# Designing an antibody Fv against a cyanobacterial helix-turn-helix protein

The target was a helix-turn-helix domain protein from Cyanophyceae.

Target sequence: MTFGVIFVKDLYKSVVNKYMGLVRLRIREYAKERGWTIKEVSERSGVVYSTLRTYARSPGLATVDVTALQKLARTFDVMMEDLIEVVEE

Starting Fv, with heavy and light chains each numbered sequentially: VH: QVQLQESGPGLVKPSQTLSLTCTVSGYSITRVADWNWIRQHPGKGLEWIGYILASGRTNYNPSLKSRVTISRDTSKNQFSLKLSSVTAADTAVYYCARLSGSLAYWGQGTLVTVSS VL: DVVMTQSPLSLPVTLGQPASISCRSSQSLVDSDGLIYLEWFQQRPGQSPRLLIYGGSDRASGVPDRFSGSGSGTDFTLKISRVEAEDVGVYYCYQGLHIPYTFGQGTKLEIK

A model of the two together, with the target as the first chain:
Amino acid sequence: MTFGVIFVKDLYKSVVNKYMGLVRLRIREYAKERGWTIKEVSERSGVVYSTLRTYARSPGLATVDVTALQKLARTFDVMMEDLIEVVEE
Amino acid sequence: QVQLQESGPGLVKPSQTLSLTCTVSGYSITRVADWNWIRQHPGKGLEWIGYILASGRTNYNPSLKSRVTISRDTSKNQFSLKLSSVTAADTAVYYCARLSGSLAYWGQGTLVTVSS
Amino acid sequence: DVVMTQSPLSLPVTLGQPASISCRSSQSLVDSDGLIYLEWFQQRPGQSPRLLIYGGSDRASGVPDRFSGSGSGTDFTLKISRVEAEDVGVYYCYQGLHIPYTFGQGTKLEIK
Repeated sequence: MTFGVIFVKDLYKSVVNKYMGLVRLRIREYAKERGWTIKEVSERSGVVYSTLRTYARSPGLATVDVTALQKLARTFDVMMEDLIEVVEE
Repeated sequence: QVQLQESGPGLVKPSQTLSLTCTVSGYSITRVADWNWIRQHPGKGLEWIGYILASGRTNYNPSLKSRVTISRDTSKNQFSLKLSSVTAADTAVYYCARLSGSLAYWGQGTLVTVSS
Repeated sequence: DVVMTQSPLSLPVTLGQPASISCRSSQSLVDSDGLIYLEWFQQRPGQSPRLLIYGGSDRASGVPDRFSGSGSGTDFTLKISRVEAEDVGVYYCYQGLHIPYTFGQGTKLEIK
């Protein structure tokens, strides 16, 4: 294991994480506006319930299923951009 | 960066209406969120007053609801609190806040004193 | 109204030692989807509240890992594994499930 290689990887991760931001999904907020439970959102959107619960709880992204976003946007009658909030830090 | 800032008079006379405005920057108040008013009494801790949603729908603490109105002005990206018929018991630091599970943004707070 | 009862209300702690704060709610804070609506806020002297823990156990962005939350239903705990001087302040539990939303009385953490 080389010291320099590990150091560069750790620095790269830190810089990338700092500048990419964190993405959360406004699922609970839209559900509250509509008066729906997360289960009802799952039934209406066709997005798997366990996926929705994970998305609704999570403060930040690493990966998000774009097809799930499209289904949710259609279900809430909003644009995909309206579901996404970038949380800086 | 989402920021909230309270503004309004720091001194209100008994029986009058307390009126505060929260100015929001970095987020449109027409986007989905709960827009809350919360106050902190000297020695009593925090009390939730109510919220207004992006749709304009409101919910108020039942203990205050006969005296409270929360409204918004979307053209100024502001939401406001009116509390009527104030007494010394309404003296507190008033906060506006967006509270959303994993996120919380609070204003700096503004002291309102009810005194003759 | 859901009553949120914190214990202790005053918590003097030696620097570097652990601290634990209890919060009990008069009603369950778990919704029909199994989501937990219990948050912990920290209020340092002269500052607005700051979110530490949400959903009972998840740390908010930028919160050091010495802070942890646990519990479900009606019994919740905030722990600080090693208290630092910057941890001085008042800690509030909060429920955002049942209208009116309510806070605990606060726990004042001090360095002794």

All structures and binding outcomes described here were computational predictions, and none was measured.

## The heavy CDR3 loop and its surroundings

The first variant put aspartate in place of heavy Gly101 and arginine in place of light Gly34, and the calculation favored it. Heavy Gly101 had made no consistent contact, whereas the aspartate formed salt bridges with target Arg24 and Arg28 and lay against the latter, despite the like charge of target Glu29 nearby. Light Arg34 brought a positive charge close to target Arg53, which the glycine had only grazed. The salt bridges offered the likelier explanation, although the mutations were not tested separately. Both were carried forward in the current lead.

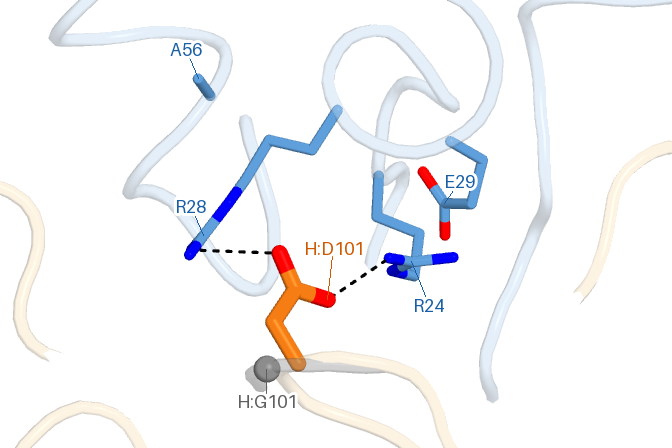
Aspartate in place of heavy Gly101, with the old residue in gray, the new side chain in orange and target Arg24, Arg28, Glu29 and Ala56 in blue. Dashes in these pictures mark polar contacts in a single prediction; the text counts only contacts that most of the models share.

Methionine in place of light Leu35, with glutamine in place of light Asp58, was neither favored nor disfavored. The leucine had rested against target Arg28 and Arg57, while the more flexible methionine reached Ala56 and Arg57. Light residue 58 stayed at the fringe of the interface, and light Tyr54 gained a hydrogen bond to the backbone of target Arg57. The exchange appeared roughly even, and the current lead was kept.

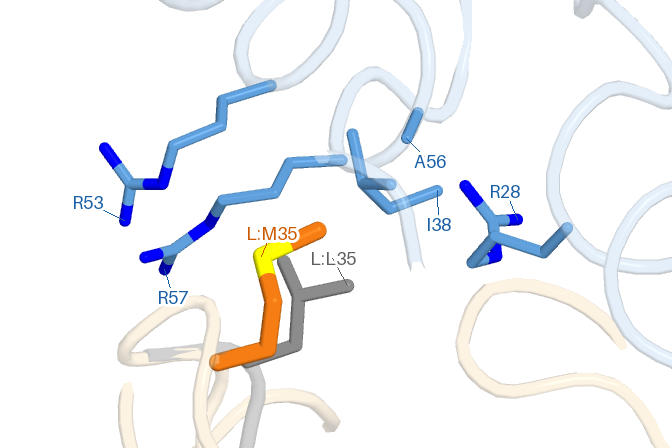
Methionine in place of light Leu35, with target Arg28, Ile38, Arg53, Ala56 and Arg57.

Leucine in place of heavy Tyr51, together with proline in place of heavy Ser100, was strongly disfavored. The tyrosine had lain against target Lys32, which the leucine scarcely reached. At heavy position 100, serine and proline alike only brushed target Arg24 and Glu29. Such modest contact changes did not explain so large a setback, though proline may have strained the loop by restricting its backbone. Neither mutation was kept.

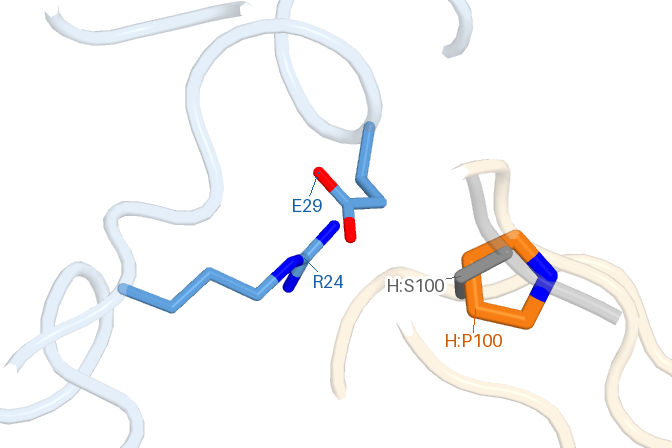
Proline in place of heavy Ser100, beside target Arg24 and Glu29.

The next variant had leucine in place of heavy Asp101 and glycine in place of light Arg34, and was disfavored by the calculation. Leucine still touched target Arg28 but could not form the salt bridges to Arg24 and Arg28. The glycine removed the like charge near target Arg53, yet any relief was not enough to compensate. This suggested that negative charge at heavy position 101 mattered more than simply filling the space, and the current lead stood.

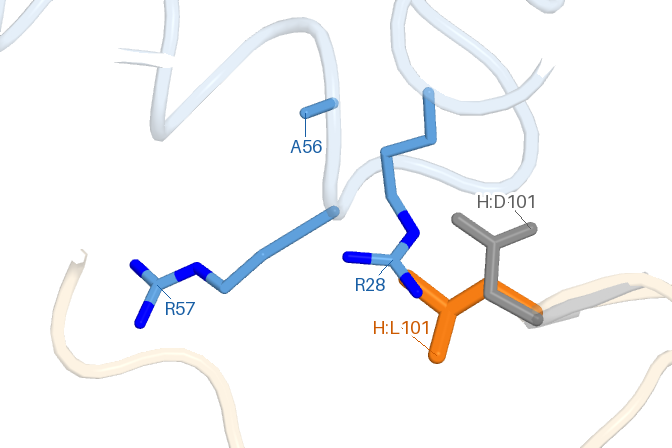
Leucine in place of heavy Asp101, with the old binder laid onto the new pose near target Arg28, Ala56 and Arg57.

Glutamate in place of heavy Asp101, paired with proline in place of light Tyr101, was also disfavored and dropped. Glutamate preserved the charge and the salt bridge to target Arg28 but lost the bridge to Arg24, perhaps because its extra methylene shifted the carboxylate. The proline gave up the tyrosine's hydrogen bond to target Lys32 and made no lasting contact of its own. Either loss could have accounted for the result.

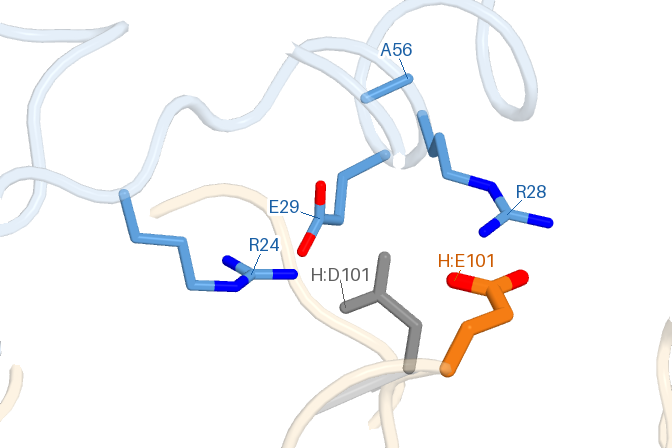
Glutamate in place of heavy Asp101, with target Arg24, Arg28, Glu29 and Ala56.

## Light CDR1 and the heavy loops along the target helices

With tyrosine in place of heavy Arg98 and proline in place of light Asp33, the Fv was strongly disfavored. The complex could not be modelled reliably, so only the old contacts offered clues. Heavy Arg98 had formed a salt bridge with target Glu85, despite lying near Arg24 and Arg26. Light Asp33 had hydrogen-bonded to the backbone of target Ile38 and Lys39 and to Tyr49, with a further backbone hydrogen bond to Arg53. A small carboxylate is well suited to accepting hydrogen bonds from backbone amides, and proline offers no substitute. Losing that network, the salt bridge or both probably undermined the variant, which was set aside.

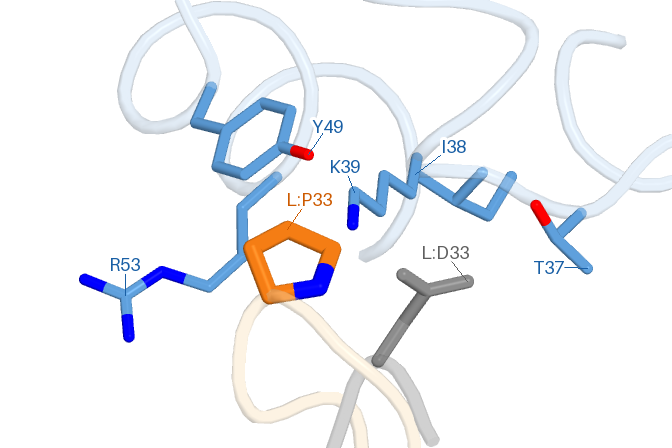
Proline in place of light Asp33, with target Thr37, Ile38, Lys39, Tyr49 and Arg53.

Phenylalanine in place of both heavy Leu53 and light Leu35 was favored by the calculation. Heavy Phe53 covered target Lys32 as well as Glu33, where the leucine had met only Glu33. Light Phe35 kept the contacts with target Arg28 and Arg57 and extended to Ile38 and Arg53. Flat rings can lie along the long side chains of lysine and arginine, which may explain their fit on this charged surface. Elsewhere, heavy Ala54 lost its backbone hydrogen bond to target Glu33, and light Tyr37 and Tyr54 lost their packing against target Arg28 and Pro59, respectively. The variant became the current lead.

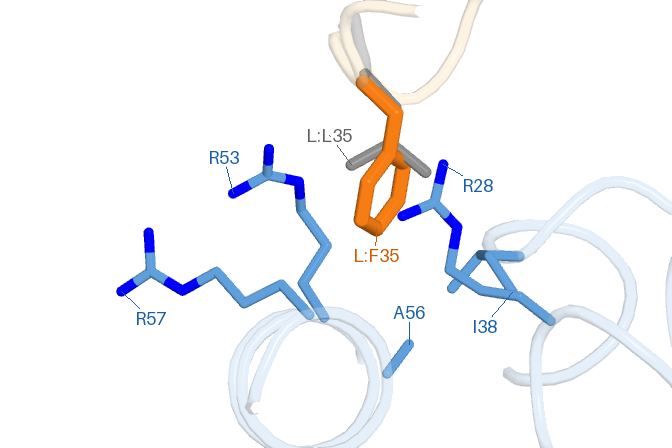
Phenylalanine in place of light Leu35, with the old binder laid onto the new pose near target Arg28, Ile38, Arg53, Ala56 and Arg57.

Glutamine in place of heavy Tyr27 and tryptophan in place of heavy Val32 gave a variant that the calculation disfavored. The glutamine traded the tyrosine's packing and hydrogen bond with target Arg26 for a hydrogen bond to Glu85. The valine had nestled among target Arg26, Glu29, Tyr30 and Glu33, but the much larger tryptophan met only Arg26 and Tyr30, suggesting a poorer fit. Heavy Ser100 also lost a hydrogen bond to target Arg24. New contacts from heavy Arg31 and light Tyr37 apparently did not compensate, and the current lead remained.

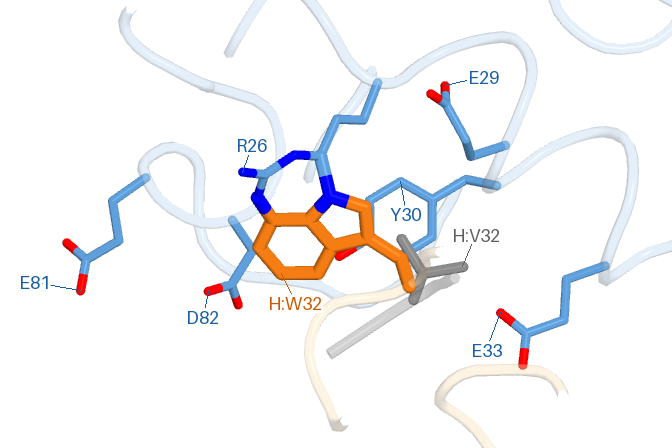
Tryptophan in place of heavy Val32, with target Arg26, Glu29, Tyr30, Glu33, Glu81 and Asp82.

Serine in place of heavy Phe53, combined with arginine in place of light Asp33, was strongly disfavored and discarded. No trustworthy arrangement of the complex emerged. Serine removed the ring that had covered target Lys32 and Glu33, while arginine put a long, positive hydrogen-bond donor where a short acceptor had met the backbone of target Ile38 and Lys39. Both changes were plausible causes.

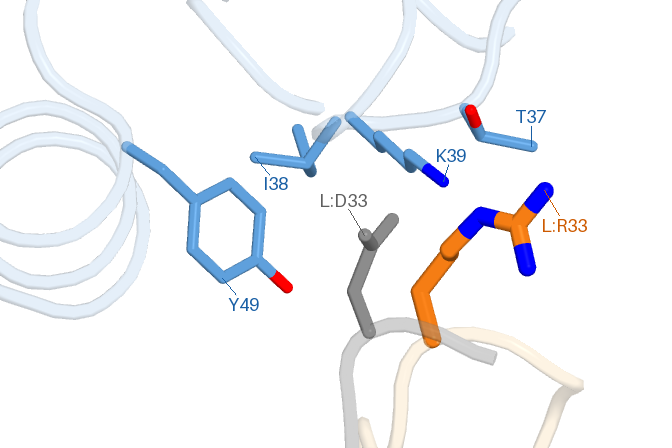
Arginine in place of light Asp33, with target Thr37, Ile38, Lys39 and Tyr49.

Aspartate in place of heavy Ser100 came with tryptophan in place of light Tyr37, and the calculation disfavored the pair. In the current lead, the serine hydrogen-bonded to target Arg24 and Glu29. The aspartate merely leaned on Arg24 and brought its negative charge close to Glu29. The tryptophan touched target Arg28 without the tyrosine's hydrogen bond. Heavy-chain packing around target Lys32 and Glu33 also thinned, although heavy Tyr51 gained a hydrogen bond to Lys32. Repulsion and lost contacts may both have contributed, and neither mutation was retained.

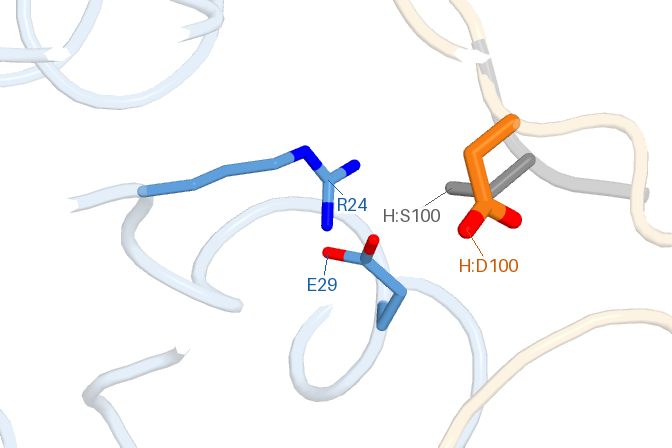
Aspartate in place of heavy Ser100, beside target Arg24 and Glu29.

## Around target Glu29 and Arg57

A variant with glycine in place of heavy Ala33 and glutamine in place of heavy Ser102 was favored. The serine had hydrogen-bonded to target Arg24 and touched Pro59. The longer glutamine kept the bond to Arg24 and added hydrogen bonds to the backbone of target Ala56 and Arg57. The glycine only skimmed target Glu29, where the alanine had made no regular contact. Heavy Ala54 regained its backbone hydrogen bond to target Glu33, while heavy Ser100 exchanged its hydrogen bonds for packing against target Glu29. The reach of the neutral amide was a reasonable explanation, but the glycine may also have let its loop settle differently. Both mutations entered the current lead.

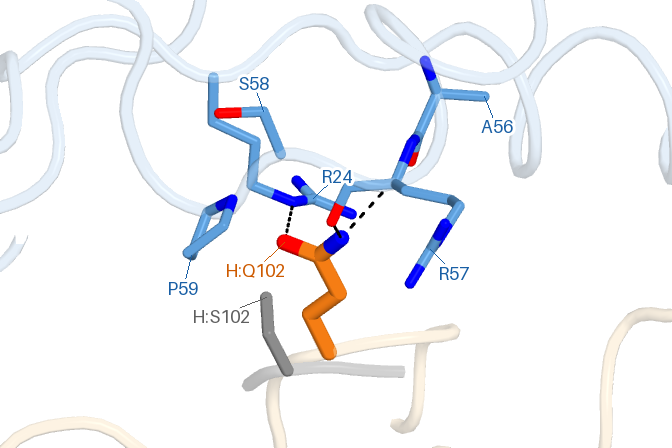
Glutamine in place of heavy Ser102, with target Arg24, Ala56, Arg57, Ser58 and Pro59.

Tyrosine in place of heavy Phe53, with leucine in place of light Phe35, was strongly disfavored by the calculation. The tyrosine still covered target Lys32 and Glu33 and added a hydrogen bond to the backbone of Glu29. However, heavy Ala54 and Ser55 lost their backbone hydrogen bonds to target Glu33, and heavy Asp34 lost its packing against target Lys32. The leucine no longer reached target Ile38 or Arg53. The new hydrogen bond seemed poor compensation for losses on both chains, and the variant was dropped.

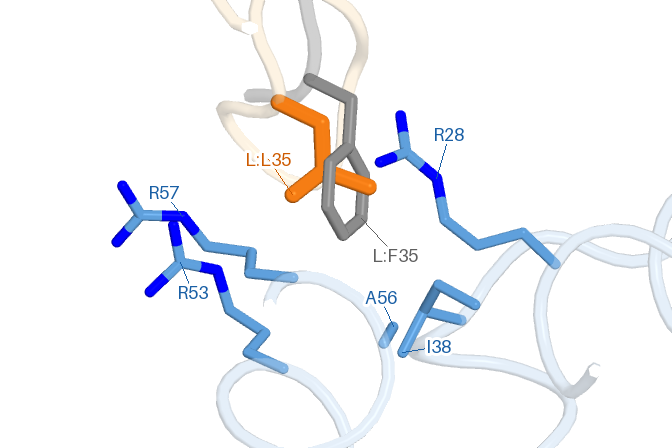
Leucine in place of light Phe35, with target Arg28, Ile38, Arg53, Ala56 and Arg57.

Next came serine in place of heavy Gly33 and aspartate in place of heavy Ser100, a combination the calculation disfavored. The new serine found no consistent partner. The aspartate stayed against target Glu29 but placed its charge near both Glu29 and Glu85. Heavy Arg98 lost its salt bridge to target Glu29 and heavy Ala54 its bond to target Glu33, though heavy Tyr27 gained contact with target Glu85. Aspartate at heavy position 100 had now fared poorly with different partners, which pointed toward charge repulsion. The current lead was unchanged.

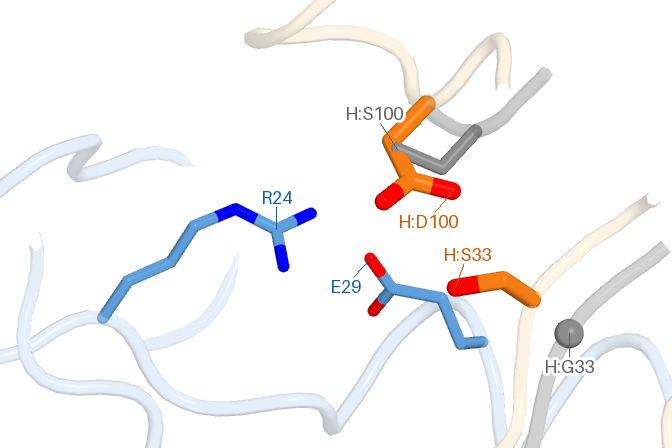
Aspartate in place of heavy Ser100 and serine in place of heavy Gly33, with target Arg24 and Glu29.

## The light-chain loops and the region near target Arg24

Tyrosine in place of light Phe35, alongside arginine in place of light Ser61, was disfavored. The tyrosine kept contact with target Arg28 but lost Ile38, Arg53 and Arg57, and light Tyr37 lost its hydrogen bond to target Arg28. The serine had hardly reached target Glu88 and Glu89, whereas the arginine bonded to the backbone of target Gly21 and rested against Val87. Heavy Gln102 also gained a bond to the backbone of target Ser58. One reading was that the added hydroxyl displaced the ring at a cost greater than these gains. Neither mutation went forward.

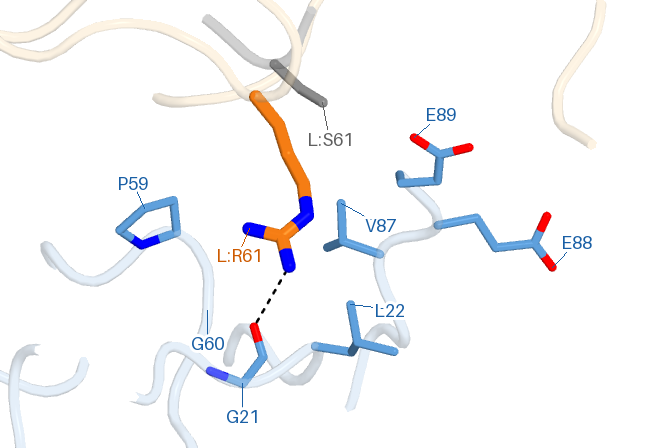
Arginine in place of light Ser61, with target Gly21, Leu22, Pro59, Gly60, Val87, Glu88 and Glu89.

When lysine was put in place of heavy Phe53 and phenylalanine in place of light Asp33, the calculation strongly disfavored the result. It gave no dependable placement of the Fv. Lysine would have brought positive charge toward target Lys32, and phenylalanine could not reproduce the aspartate's side-chain hydrogen bonds around target Ile38, Lys39 and Tyr49. Every variant lacking light Asp33 had behaved this way, suggesting an anchoring role, although each carried a second mutation. The current lead stayed.

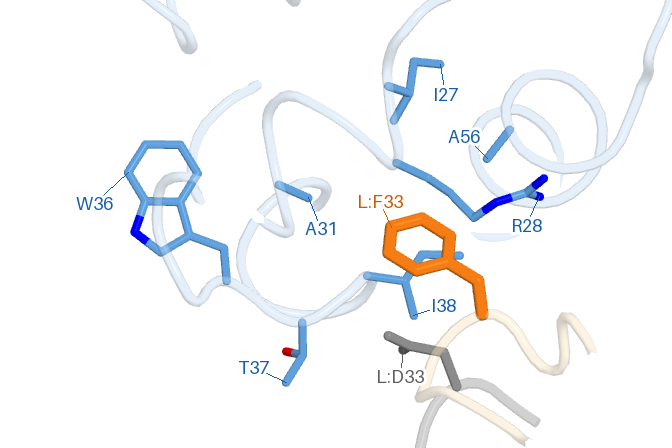
Phenylalanine in place of light Asp33, with target Ile27, Arg28, Ala31, Trp36, Thr37, Ile38 and Ala56.

Alanine in place of heavy Leu103 and threonine in place of light Ser61 left the calculation essentially indifferent. The alanine gave up the leucine's contact with target Arg24, and the threonine made no persistent contact. The salt bridges from heavy Arg31 to target Asp82 and from heavy Arg98 to target Glu85 also disappeared, as did the bond from heavy Gln102 to target Arg24. The contacts did not explain why these losses were tolerated, and the current lead was retained.

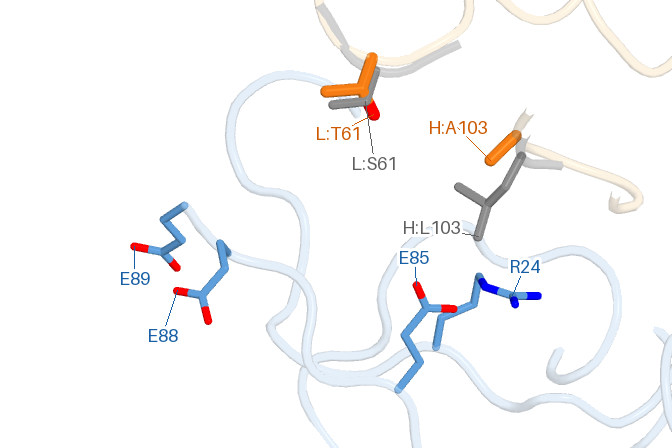
Alanine in place of heavy Leu103 and threonine in place of light Ser61, with target Arg24, Glu85, Glu88 and Glu89.

Leucine in place of heavy Phe53, with arginine in place of heavy Gln102, was disfavored. The leucine touched target Glu33 but not Lys32. The arginine lay against target Arg24 and Pro59, lacking the glutamine's hydrogen bonds and setting a like charge beside Arg24. Heavy Arg98 lost its salt bridge to target Glu85, while light Arg34 gained a backbone hydrogen bond to target Arg53. Reduced packing, lost bonds and repulsion could all have contributed, and the variant was not adopted.

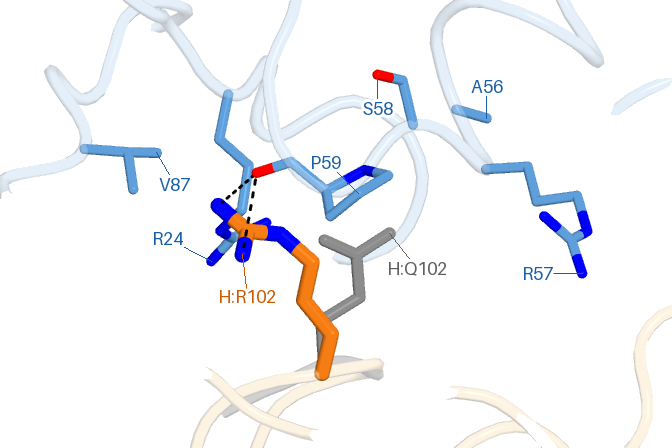
Arginine in place of heavy Gln102, with target Arg24, Ala56, Arg57, Ser58, Pro59 and Val87.

## The whole interface

The best design overall differed from the start by heavy Gly33, Phe53, Asp101 and Gln102 and light Arg34 and Phe35. The calculation strongly favored it over the starting Fv, and its interface was predicted with confidence.

Final sequence: VH: QVQLQESGPGLVKPSQTLSLTCTVSGYSITRVGDWNWIRQHPGKGLEWIGYIFASGRTNYNPSLKSRVTISRDTSKNQFSLKLSSVTAADTAVYYCARLSDQLAYWGQGTLVTVSS VL: DVVMTQSPLSLPVTLGQPASISCRSSQSLVDSDRFIYLEWFQQRPGQSPRLLIYGGSDRASGVPDRFSGSGSGTDFTLKISRVEAEDVGVYYCYQGLHIPYTFGQGTKLEIK

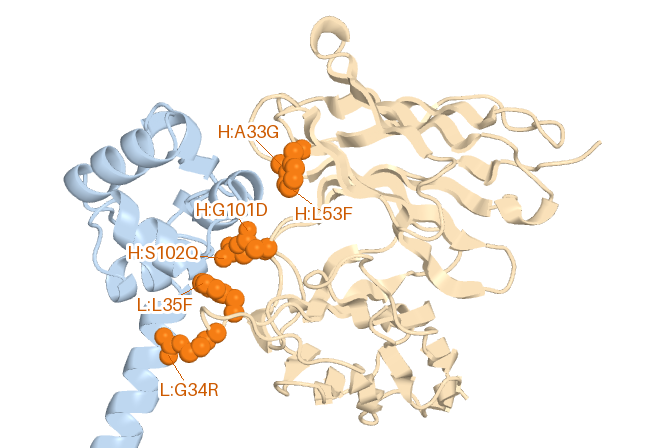
The whole final complex, with the target in pale blue, the binder in pale orange and the side chains that differ from the start as orange spheres.

The predictions favored short acidic side chains at particular sites: light Asp33 against the backbone of target Ile38 and Lys39, and heavy Asp101 between target Arg24 and Arg28. They favored designs with phenylalanine at light position 35, among target Arg28, Ile38, Arg53 and Arg57, and at heavy position 53, over target Lys32 and Glu33. The best design also used a neutral amide at heavy position 102 to reach target Arg24 and the backbone of Ala56 and Arg57. It kept compact residues at heavy positions 32 and 100, with heavy Tyr51 and light Tyr101 beside target Lys32 and heavy Arg98 bridging to target Glu29 and Glu85. Heavy Gly33 and light Arg34 came along without a clear role in the contacts.

Because mutations always came in pairs, each positional preference remained an inference. Within that limit, the predictions argued most consistently against replacing light Asp33. They also favored avoiding aspartate or proline at heavy position 100, a bulky ring at heavy position 32, positive charge at heavy position 102, and the exchange of either phenylalanine for leucine or even tyrosine.